# Editing a minibinder against the lasso peptide biosynthesis B2 protein

The target is the lasso peptide biosynthesis B2 protein from Sphingomonadales, or possibly one domain of it.

Target sequence: MPKLRTMSAMPAAEWIGFFEATACVIWARLLVAMVPLRHWRNQIADGVEARGDPPILSETERDAVRLVARSIGRAVRNAPVSLVCLPQALAARWMLRRRGVATQLYIGTKRAAEENREFHAWLKAGRTWVTGHCEEQDYVTFTRQAV

Starting minibinder: QSPSEEILSGLRELAARNPSVALELEDLVMEALISGSSPIFRAILRFARAISGVSPSDLERALRRFKEILREIEEEQ

Modelled complex:
Amino acid sequence: MPKLRTMSAMPAAEWIGFFEATACVIWARLLVAMVPLRHWRNQIADGVEARGDPPILSETERDAVRLVARSIGRAVRNAPVSLVCLPQALAARWMLRRRGVATQLYIGTKRAAEENREFHAWLKAGRTWVTGHCEEQDYVTFTRQAV
Amino acid sequence: QSPSEEILSGLRELAARNPSVALELEDLVMEALISGSSPIFRAILRFARAISGVSPSDLERALRRFKEILREIEEEQ
Repeated sequence: MPKLRTMSAMPAAEWIGFFEATACVIWARLLVAMVPLRHWRNQIADGVEARGDPPILSETERDAVRLVARSIGRAVRNAPVSLVCLPQALAARWMLRRRGVATQLYIGTKRAAEENREFHAWLKAGRTWVTGHCEEQDYVTFTRQAV
Repeated sequence: QSPSEEILSGLRELAARNPSVALELEDLVMEALISGSSPIFRAILRFARAISGVSPSDLERALRRFKEILREIEEEQ
């Protein structure tokens, strides 16, 4: 298994995934920091997460999820993110969308919090965690309300 | 129930009465969460409580007035 400090030994797909993830995380951090939400809210405005059973991923889709999750993890370790996981979730969502994999992005606050200081964002593909793994029962999840 | 649960419950109720106002309020909630603004979040909580039982036709006016209040809060910061 290649290590990040020996990146020249990694398979080409892993190297490409790492650079893609790095670029996407940087761009997502800039987007969140510098662009008013109204311009990108459709990226986080997923509908009700529990309308039906989560989709079952094909083998190809599972491979893409594993690659993207590893790539984001590598990017974060080499360029630490100092805020909640929203840039990571957005970056992973974009990488998976390019690969034809549907995702659900969640935003929430910790149920015990008196204020909105415990903001968290996470991404799932079907039942599989992509970024931001947490105990979901600890959070109040905000999703776009269905009409 | 926590303030966040109260806001979410209010959003669900509002969506049944006036979906367009509910969508706009959801955006305001998301902006407050992402920015971490406690004064804005508290203002939204107060608004969600105040519009309980308000008729669907009056909600659009109430939201416009509330947006003016939010702008004043932001300008004071």

Every structure and binding effect here is computed, and none is measured.

## The second helix and its neighbors

Would E31S with F41L make the binder better? Probably not; predicted binding is worse. The binder's Glu31 rests against the target's Leu37, which the shorter serine only grazes. In the third helix, Phe41 lies against the target's Asn116, while leucine finds no lasting partner. Either loss could be responsible, and the starting design remains the running best.

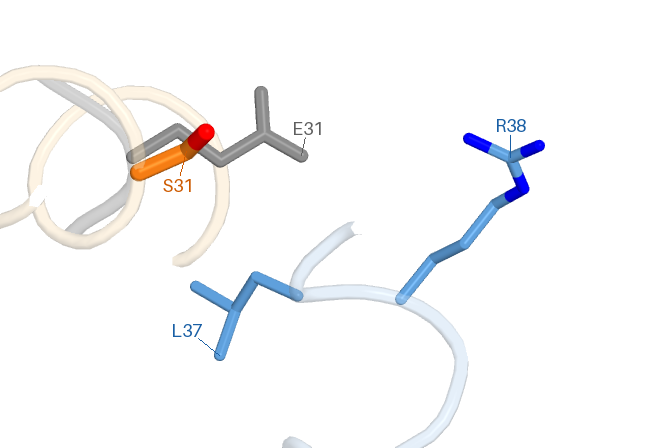
E31S near the target's Leu37 and Arg38, with the old side chain in gray, the new one in orange and target residues in blue. In every panel, a dashed line is a polar contact in that particular model; the text goes by what most predictions agree on, which may be fewer bonds.

If I introduce E26S and S37Y, does binding go down? Yes, it is predicted to drop. The binder's Glu26 forms a salt bridge with the target's Arg144 and a hydrogen bond to the backbone of Gln145. Serine keeps neither. Tyr37, in a binder loop, just brushes the target's Asn116 as Ser37 does, so its extra bulk seems to offer little in return.

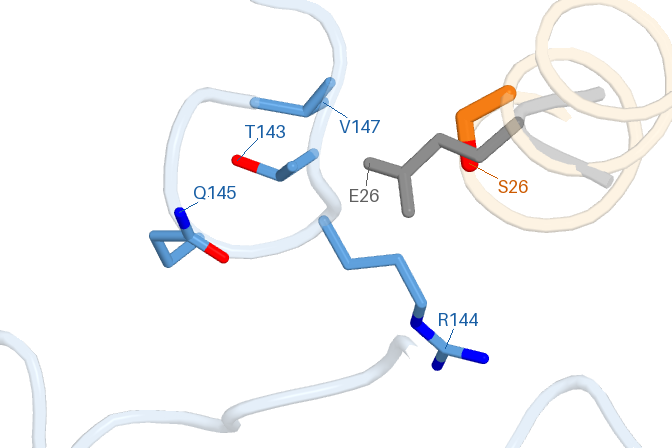
E26S beside the target's Thr143, Arg144 and Gln145.

Where does the variant with P3E and F41I stand relative to the running best? Behind it, by prediction. Position 3, in the binder's first helix, hardly meets the target with either residue, though glutamate brings a negative charge near the target's Glu114 and Glu115. Isoleucine at 41 loses phenylalanine's contact with the target's Asn116. Charge repulsion and the missing ring are both plausible costs.

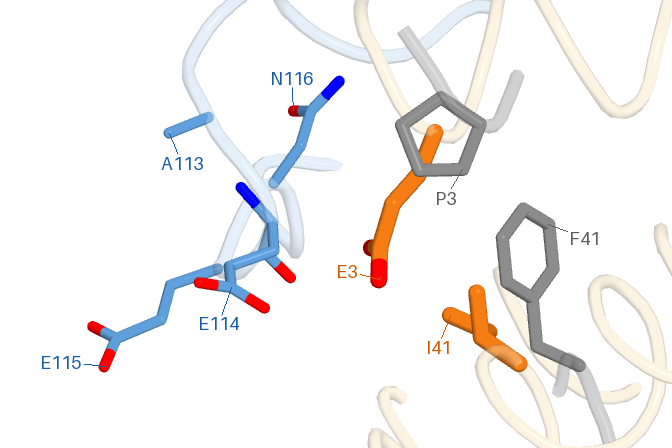
P3E and F41I with the target's Ala113, Glu114, Glu115 and Asn116.

Do L33R and S38P increase binding, decrease it or leave it unchanged? Predicted binding decreases sharply. The binder's Leu33 nestles among the target's Thr109, Asn116, Phe119 and Phe142, and Ser38 hydrogen-bonds to the target's Glu115. The variant cannot be placed reliably, so its contacts are unknown. Arginine probably suits that largely nonpolar site poorly, and proline lacks serine's hydroxyl.

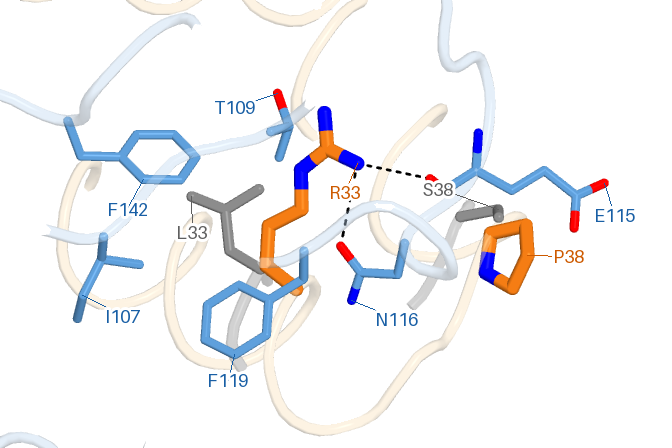
L33R and S38P with target residues including Thr109, Glu115, Phe119 and Phe142.

## Around the target's Arg41 and Arg144

Would E26R with A32E improve the binder? Probably not; it looks far worse. Arg26 gives up the salt bridge to the target's Arg144 and reaches Phe142 instead, while the binder's Asp27 also loses its bridge to Arg144. Glu32 lacks the backbone hydrogen bond that Ala32 makes to the target's Asn116. A positive charge near the target's arginine may be unwelcome, but the two edits cannot be separated.

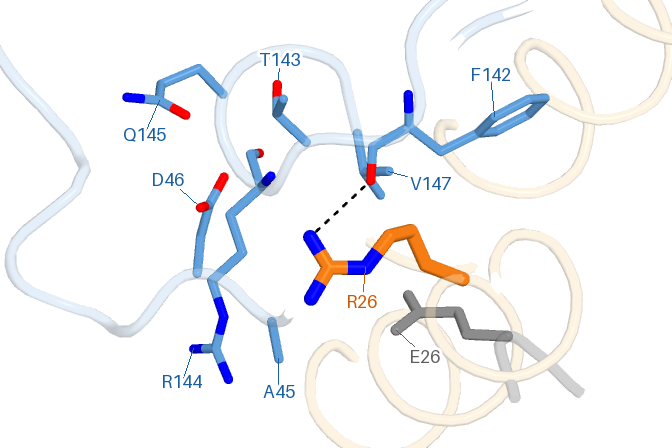
E26R near the target's Phe142, Arg144 and Gln145.

Does binding fall if I introduce D27P? Yes, the prediction is weaker. The binder's Asp27 bridges to both Arg41 and Arg144 of the target, whereas proline only skims Leu37 and Arg41. The binder's Glu26 and Val29 lose contacts too. Proline likely costs twice here, removing a useful charge and straining the second helix.

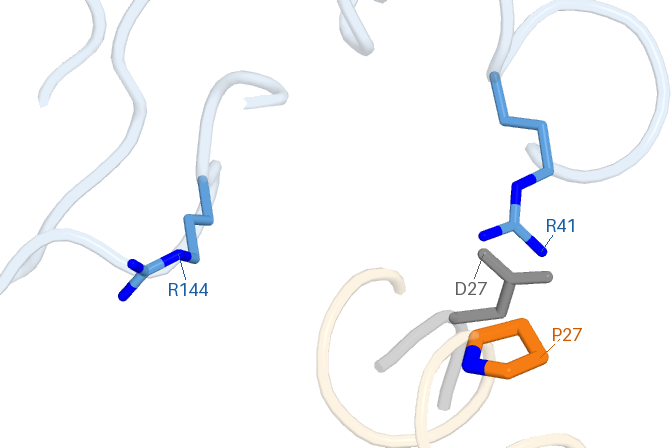
D27P facing the target's Arg41 and Arg144.

How does the variant with L23D and D27N compare with the running best? It is predicted to be about level. Asn27 still touches the target's Arg41 but forms no salt bridges. Asp23, replacing a leucine that leans on the target's Arg144, now bridges to both arginines, and the binder's Glu26 picks up Arg41. This suggests that the negative charge can come from another turn of the helix. Neither edit is kept.

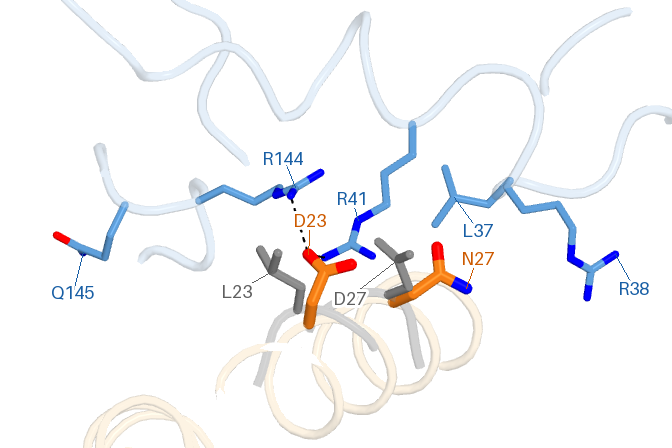
L23D and D27N around the target's Arg41 and Arg144.

## The nonpolar surface and its rim

Is binding increased, decreased or unchanged by M30L? Increased, according to the prediction. The binder's Met30 touches the target's Ile107 and Phe142, and leucine sits against Ile107 and Leu37. Its branched, less flexible side chain may fit this greasy surface at a lower cost in lost motion. This variant becomes the running best.

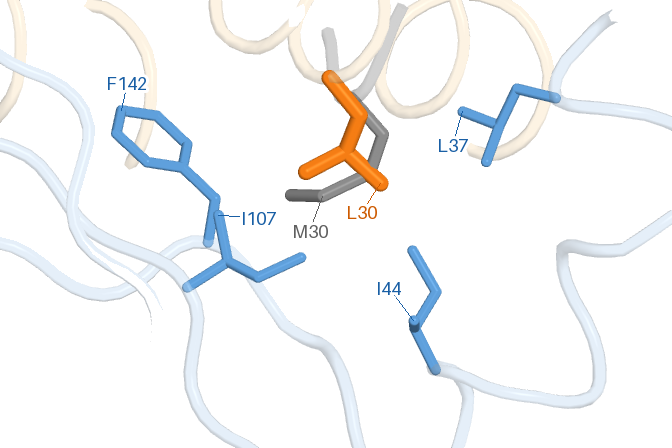
M30L among the target's Leu37, Ile44, Ile107 and Phe142.

Would L8W with E31R make a better binder? Probably not; predicted binding is much worse. Trp8, in the binder's first helix, meets the same target residues as leucine, Val140 and Phe142. Arg31 leaves the target's Leu37 to hydrogen-bond with the backbone of Val32 and Val35. Meanwhile the binder's Ser4 and Val29 lose their contacts with Phe142, hinting that one or both bulky residues shift the binder.

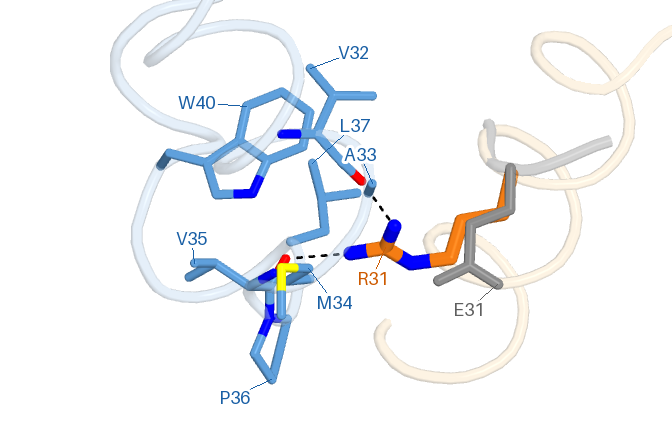
E31R near the target's Val32, Val35 and Leu37, with the old binder laid onto the new pose.

If I introduce I7L, does binding go down? No, it is expected to hold about steady. Both side chains at this first-helix position lie against the target's Phe142, and the binder's Leu11 now reaches that ring too. The site appears to accept either nonpolar shape, and Ile7 stays.

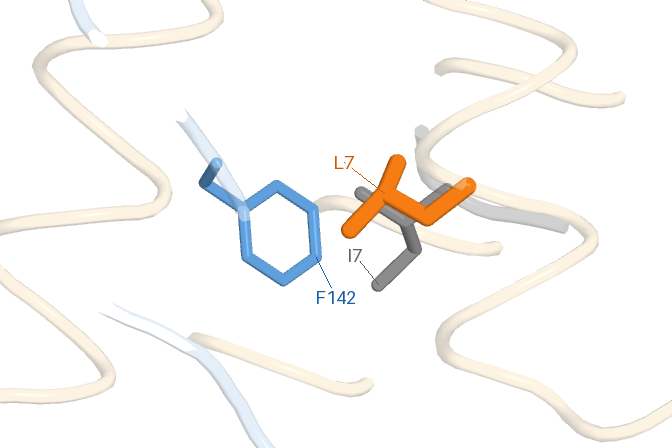
I7L next to the target's Phe142.

Where does the L33D variant stand against the running best? Far behind in predicted binding. The binder's Leu33 contacts the target's Thr109, Phe119 and Phe142, and with aspartate there is no trustworthy model of the complex. This lone edit shows how sensitive the position is, probably because a charge between two phenylalanines must shed water without gaining a partner.

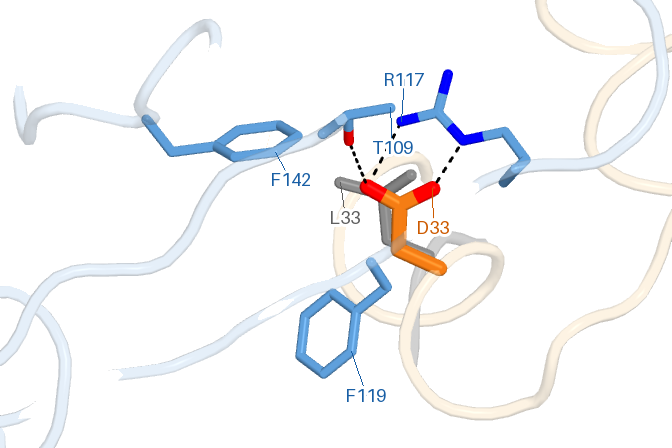
L33D by the target's Thr109, Phe119 and Phe142.

What do L33I and S35R do to binding? They are predicted to increase it. Ile33 preserves leucine's contacts with the target's Thr109, Phe119 and Phe142. The binder's Ser35 has no regular partner, but arginine is long enough to hydrogen-bond to the backbone of the target's Val32 and Val35. The binder's Glu31 also gains a bond to the backbone of Leu37. These bonds may explain the gain, though neither edit is tested alone, and both join the running best.

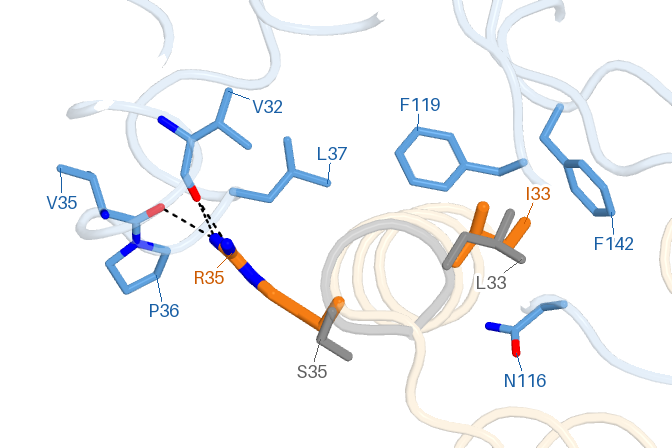
L33I and S35R with target residues including Val32, Val35, Phe119 and Phe142.

Would E31I with I33M help the binder? Probably not; it looks far worse. Ile31 still touches the target's Leu37 but cannot make glutamate's hydrogen bond to its backbone. Met33 keeps isoleucine's partners and extends to the target's Ile107 and Gly108, yet the binder's Ile34 loses Leu37, and Arg35 loses its bond to Val35. Reaching further into the site may come at the expense of the neighbors.

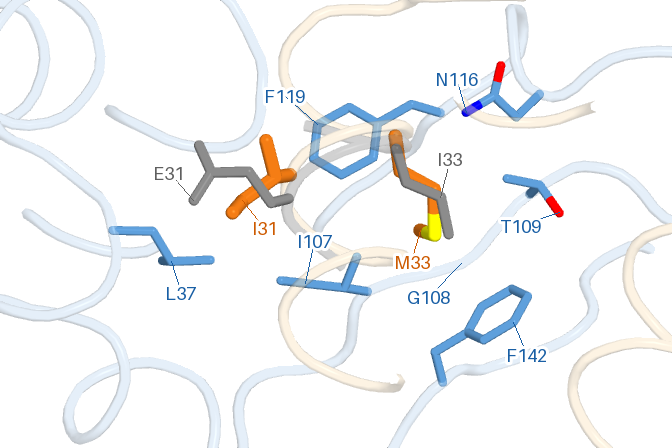
E31I and I33M with target residues including Leu37, Ile107, Gly108 and Phe119.

Does binding drop if I introduce R35F and F41N? Yes, in the model it does. Phe35 rests on the target's Val32 but cannot replace arginine's hydrogen bonds. Asn41 loses hold of the target's Asn116, and the binder's Arg42 loses its salt bridge to Glu115. New nonpolar contacts elsewhere apparently do not compensate.

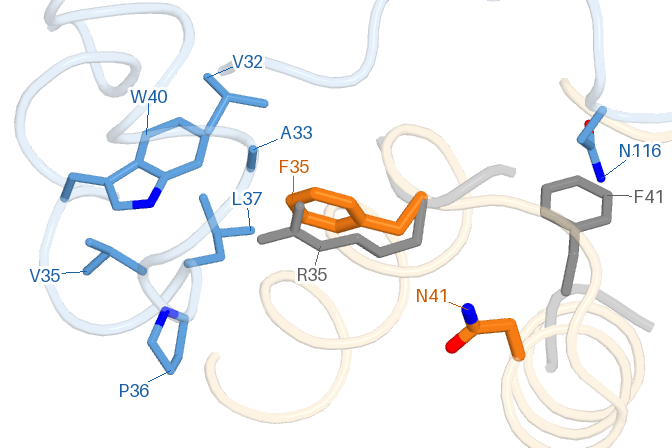
R35F and F41N near the target's Val32, Val35 and Asn116.

## The target's strands and the loop from Arg111 to Arg117

Where do E5L and F41H leave the variant relative to the running best? Far behind, by prediction. The binder's Glu5 forms a salt bridge with the target's Arg111 and touches Val140, while Phe41 meets Asn116. The variant yields no dependable placement to inspect. Leucine cannot pair with arginine's charge, which is a plausible cause, but the more polar ring at 41 may contribute.

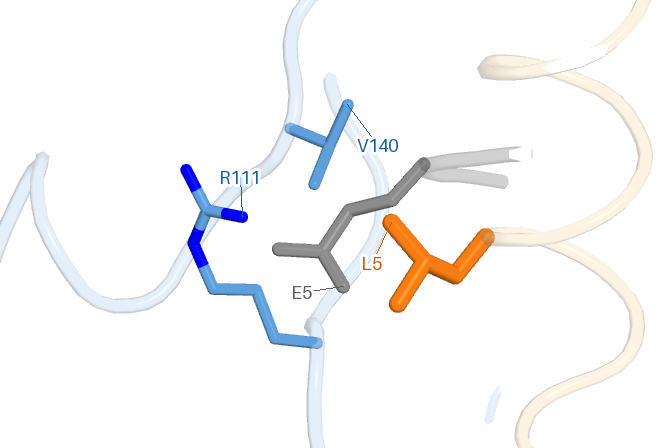
E5L beside the target's Arg111 and Val140.

Do I33F and R42S raise binding, lower it or leave it alone? They lower predicted binding greatly. Phe33 keeps the target's Phe119 and Phe142 but trades Thr109 for Arg117, and the binder's Ser4 loses its hydrogen bond to Thr109. Ser42 gives up arginine's salt bridge with the target's Glu115. The ring may be too large for the site, although the lost charge pair could matter as much.

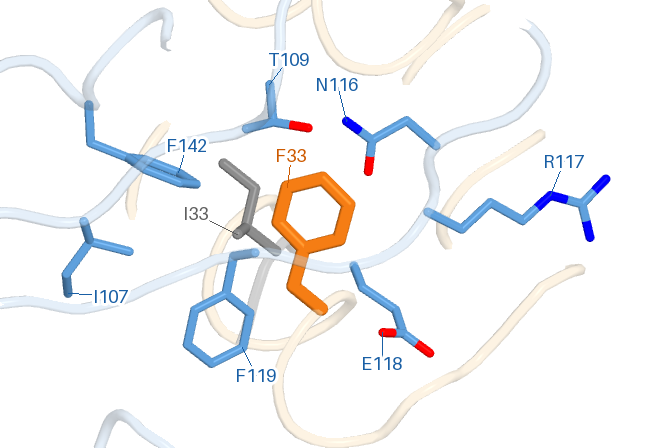
I33F among the target's Thr109, Arg117, Phe119 and Phe142.

Would L8V with E26A make the binder better? Probably, yes. Val8 contacts the target's Val140 and Phe142, where Leu8 in the running best reaches only Val140. The binder's Glu26 by now merely brushes the target around Arg144, so alanine sacrifices little. The binder's Leu30 gains the target's Ala45 and Arg144, and Ile34 regains Phe119 while losing Leu37. Smaller side chains may let the helices settle more snugly, and both edits are carried forward.

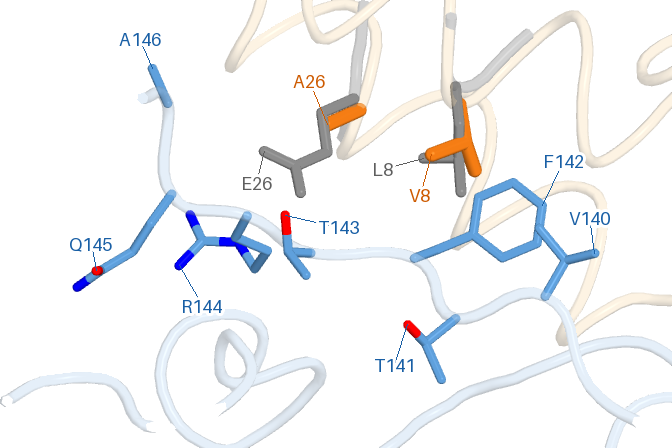
L8V and E26A along the target's stretch from Val140 to Ala146.

If I introduce S4P, does binding go down? Yes, it is predicted to fall steeply. Proline retains the contacts of the binder's Ser4 with the target's Val140 and Phe142, but has no hydroxyl to bond with Thr109. Losing that bond, perhaps along with a stiffer backbone, seems the likely cause. Ser4 stays.

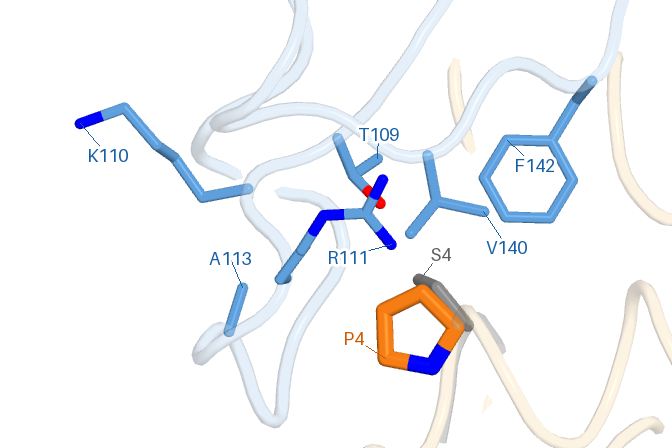
S4P near the target's Thr109, Val140 and Phe142.

## What this target wants

The best design overall carries L8V, E26A, M30L, L33I and S35R. It is predicted to bind far better than the starting design, with a confidently modelled interface.

Final sequence: QSPSEEIVSGLRELAARNPSVALELADLVLEAIIRGSSPIFRAILRFARAISGVSPSDLERALRRFKEILREIEEEQ

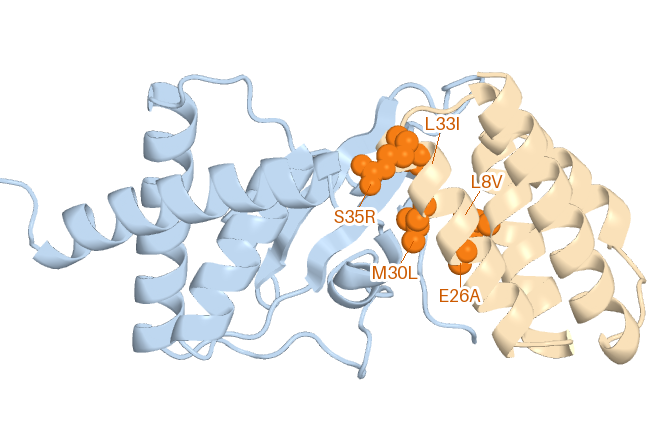
The final complex, with the target in pale blue, the binder in pale orange and the side chains changed from the start as orange spheres.

The predictions favor medium-sized nonpolar side chains at the center. Binder residues Leu30, Ile33 and Ile34 cover the target's Ile107, Phe119, Phe142 and Leu86, while Ile7, Val8 and Val29 gather around Phe142. Position 7 accepts leucine equally well.

Around that center, they favor specific polar partners. The binder's Ser4 offers a hydroxyl to the target's Thr109, Glu5 pairs with Arg111, and Arg42 pairs with Glu115. An acid at binder position 27, or alternatively 23, meets the target's Arg41 and Arg144, and position 26 can be small in the final design. Arginine at 35 reaches the target's backbone at Val32 and Val35. Glu31 and Phe41 look worth keeping, though they are only ever changed alongside other edits.

The clearest things to avoid are a charge at binder position 33 and proline at 4 or 27. Variants with tryptophan at 8, or methionine or phenylalanine at 33, are also predicted to bind much worse, although each carries a second edit that may share the blame.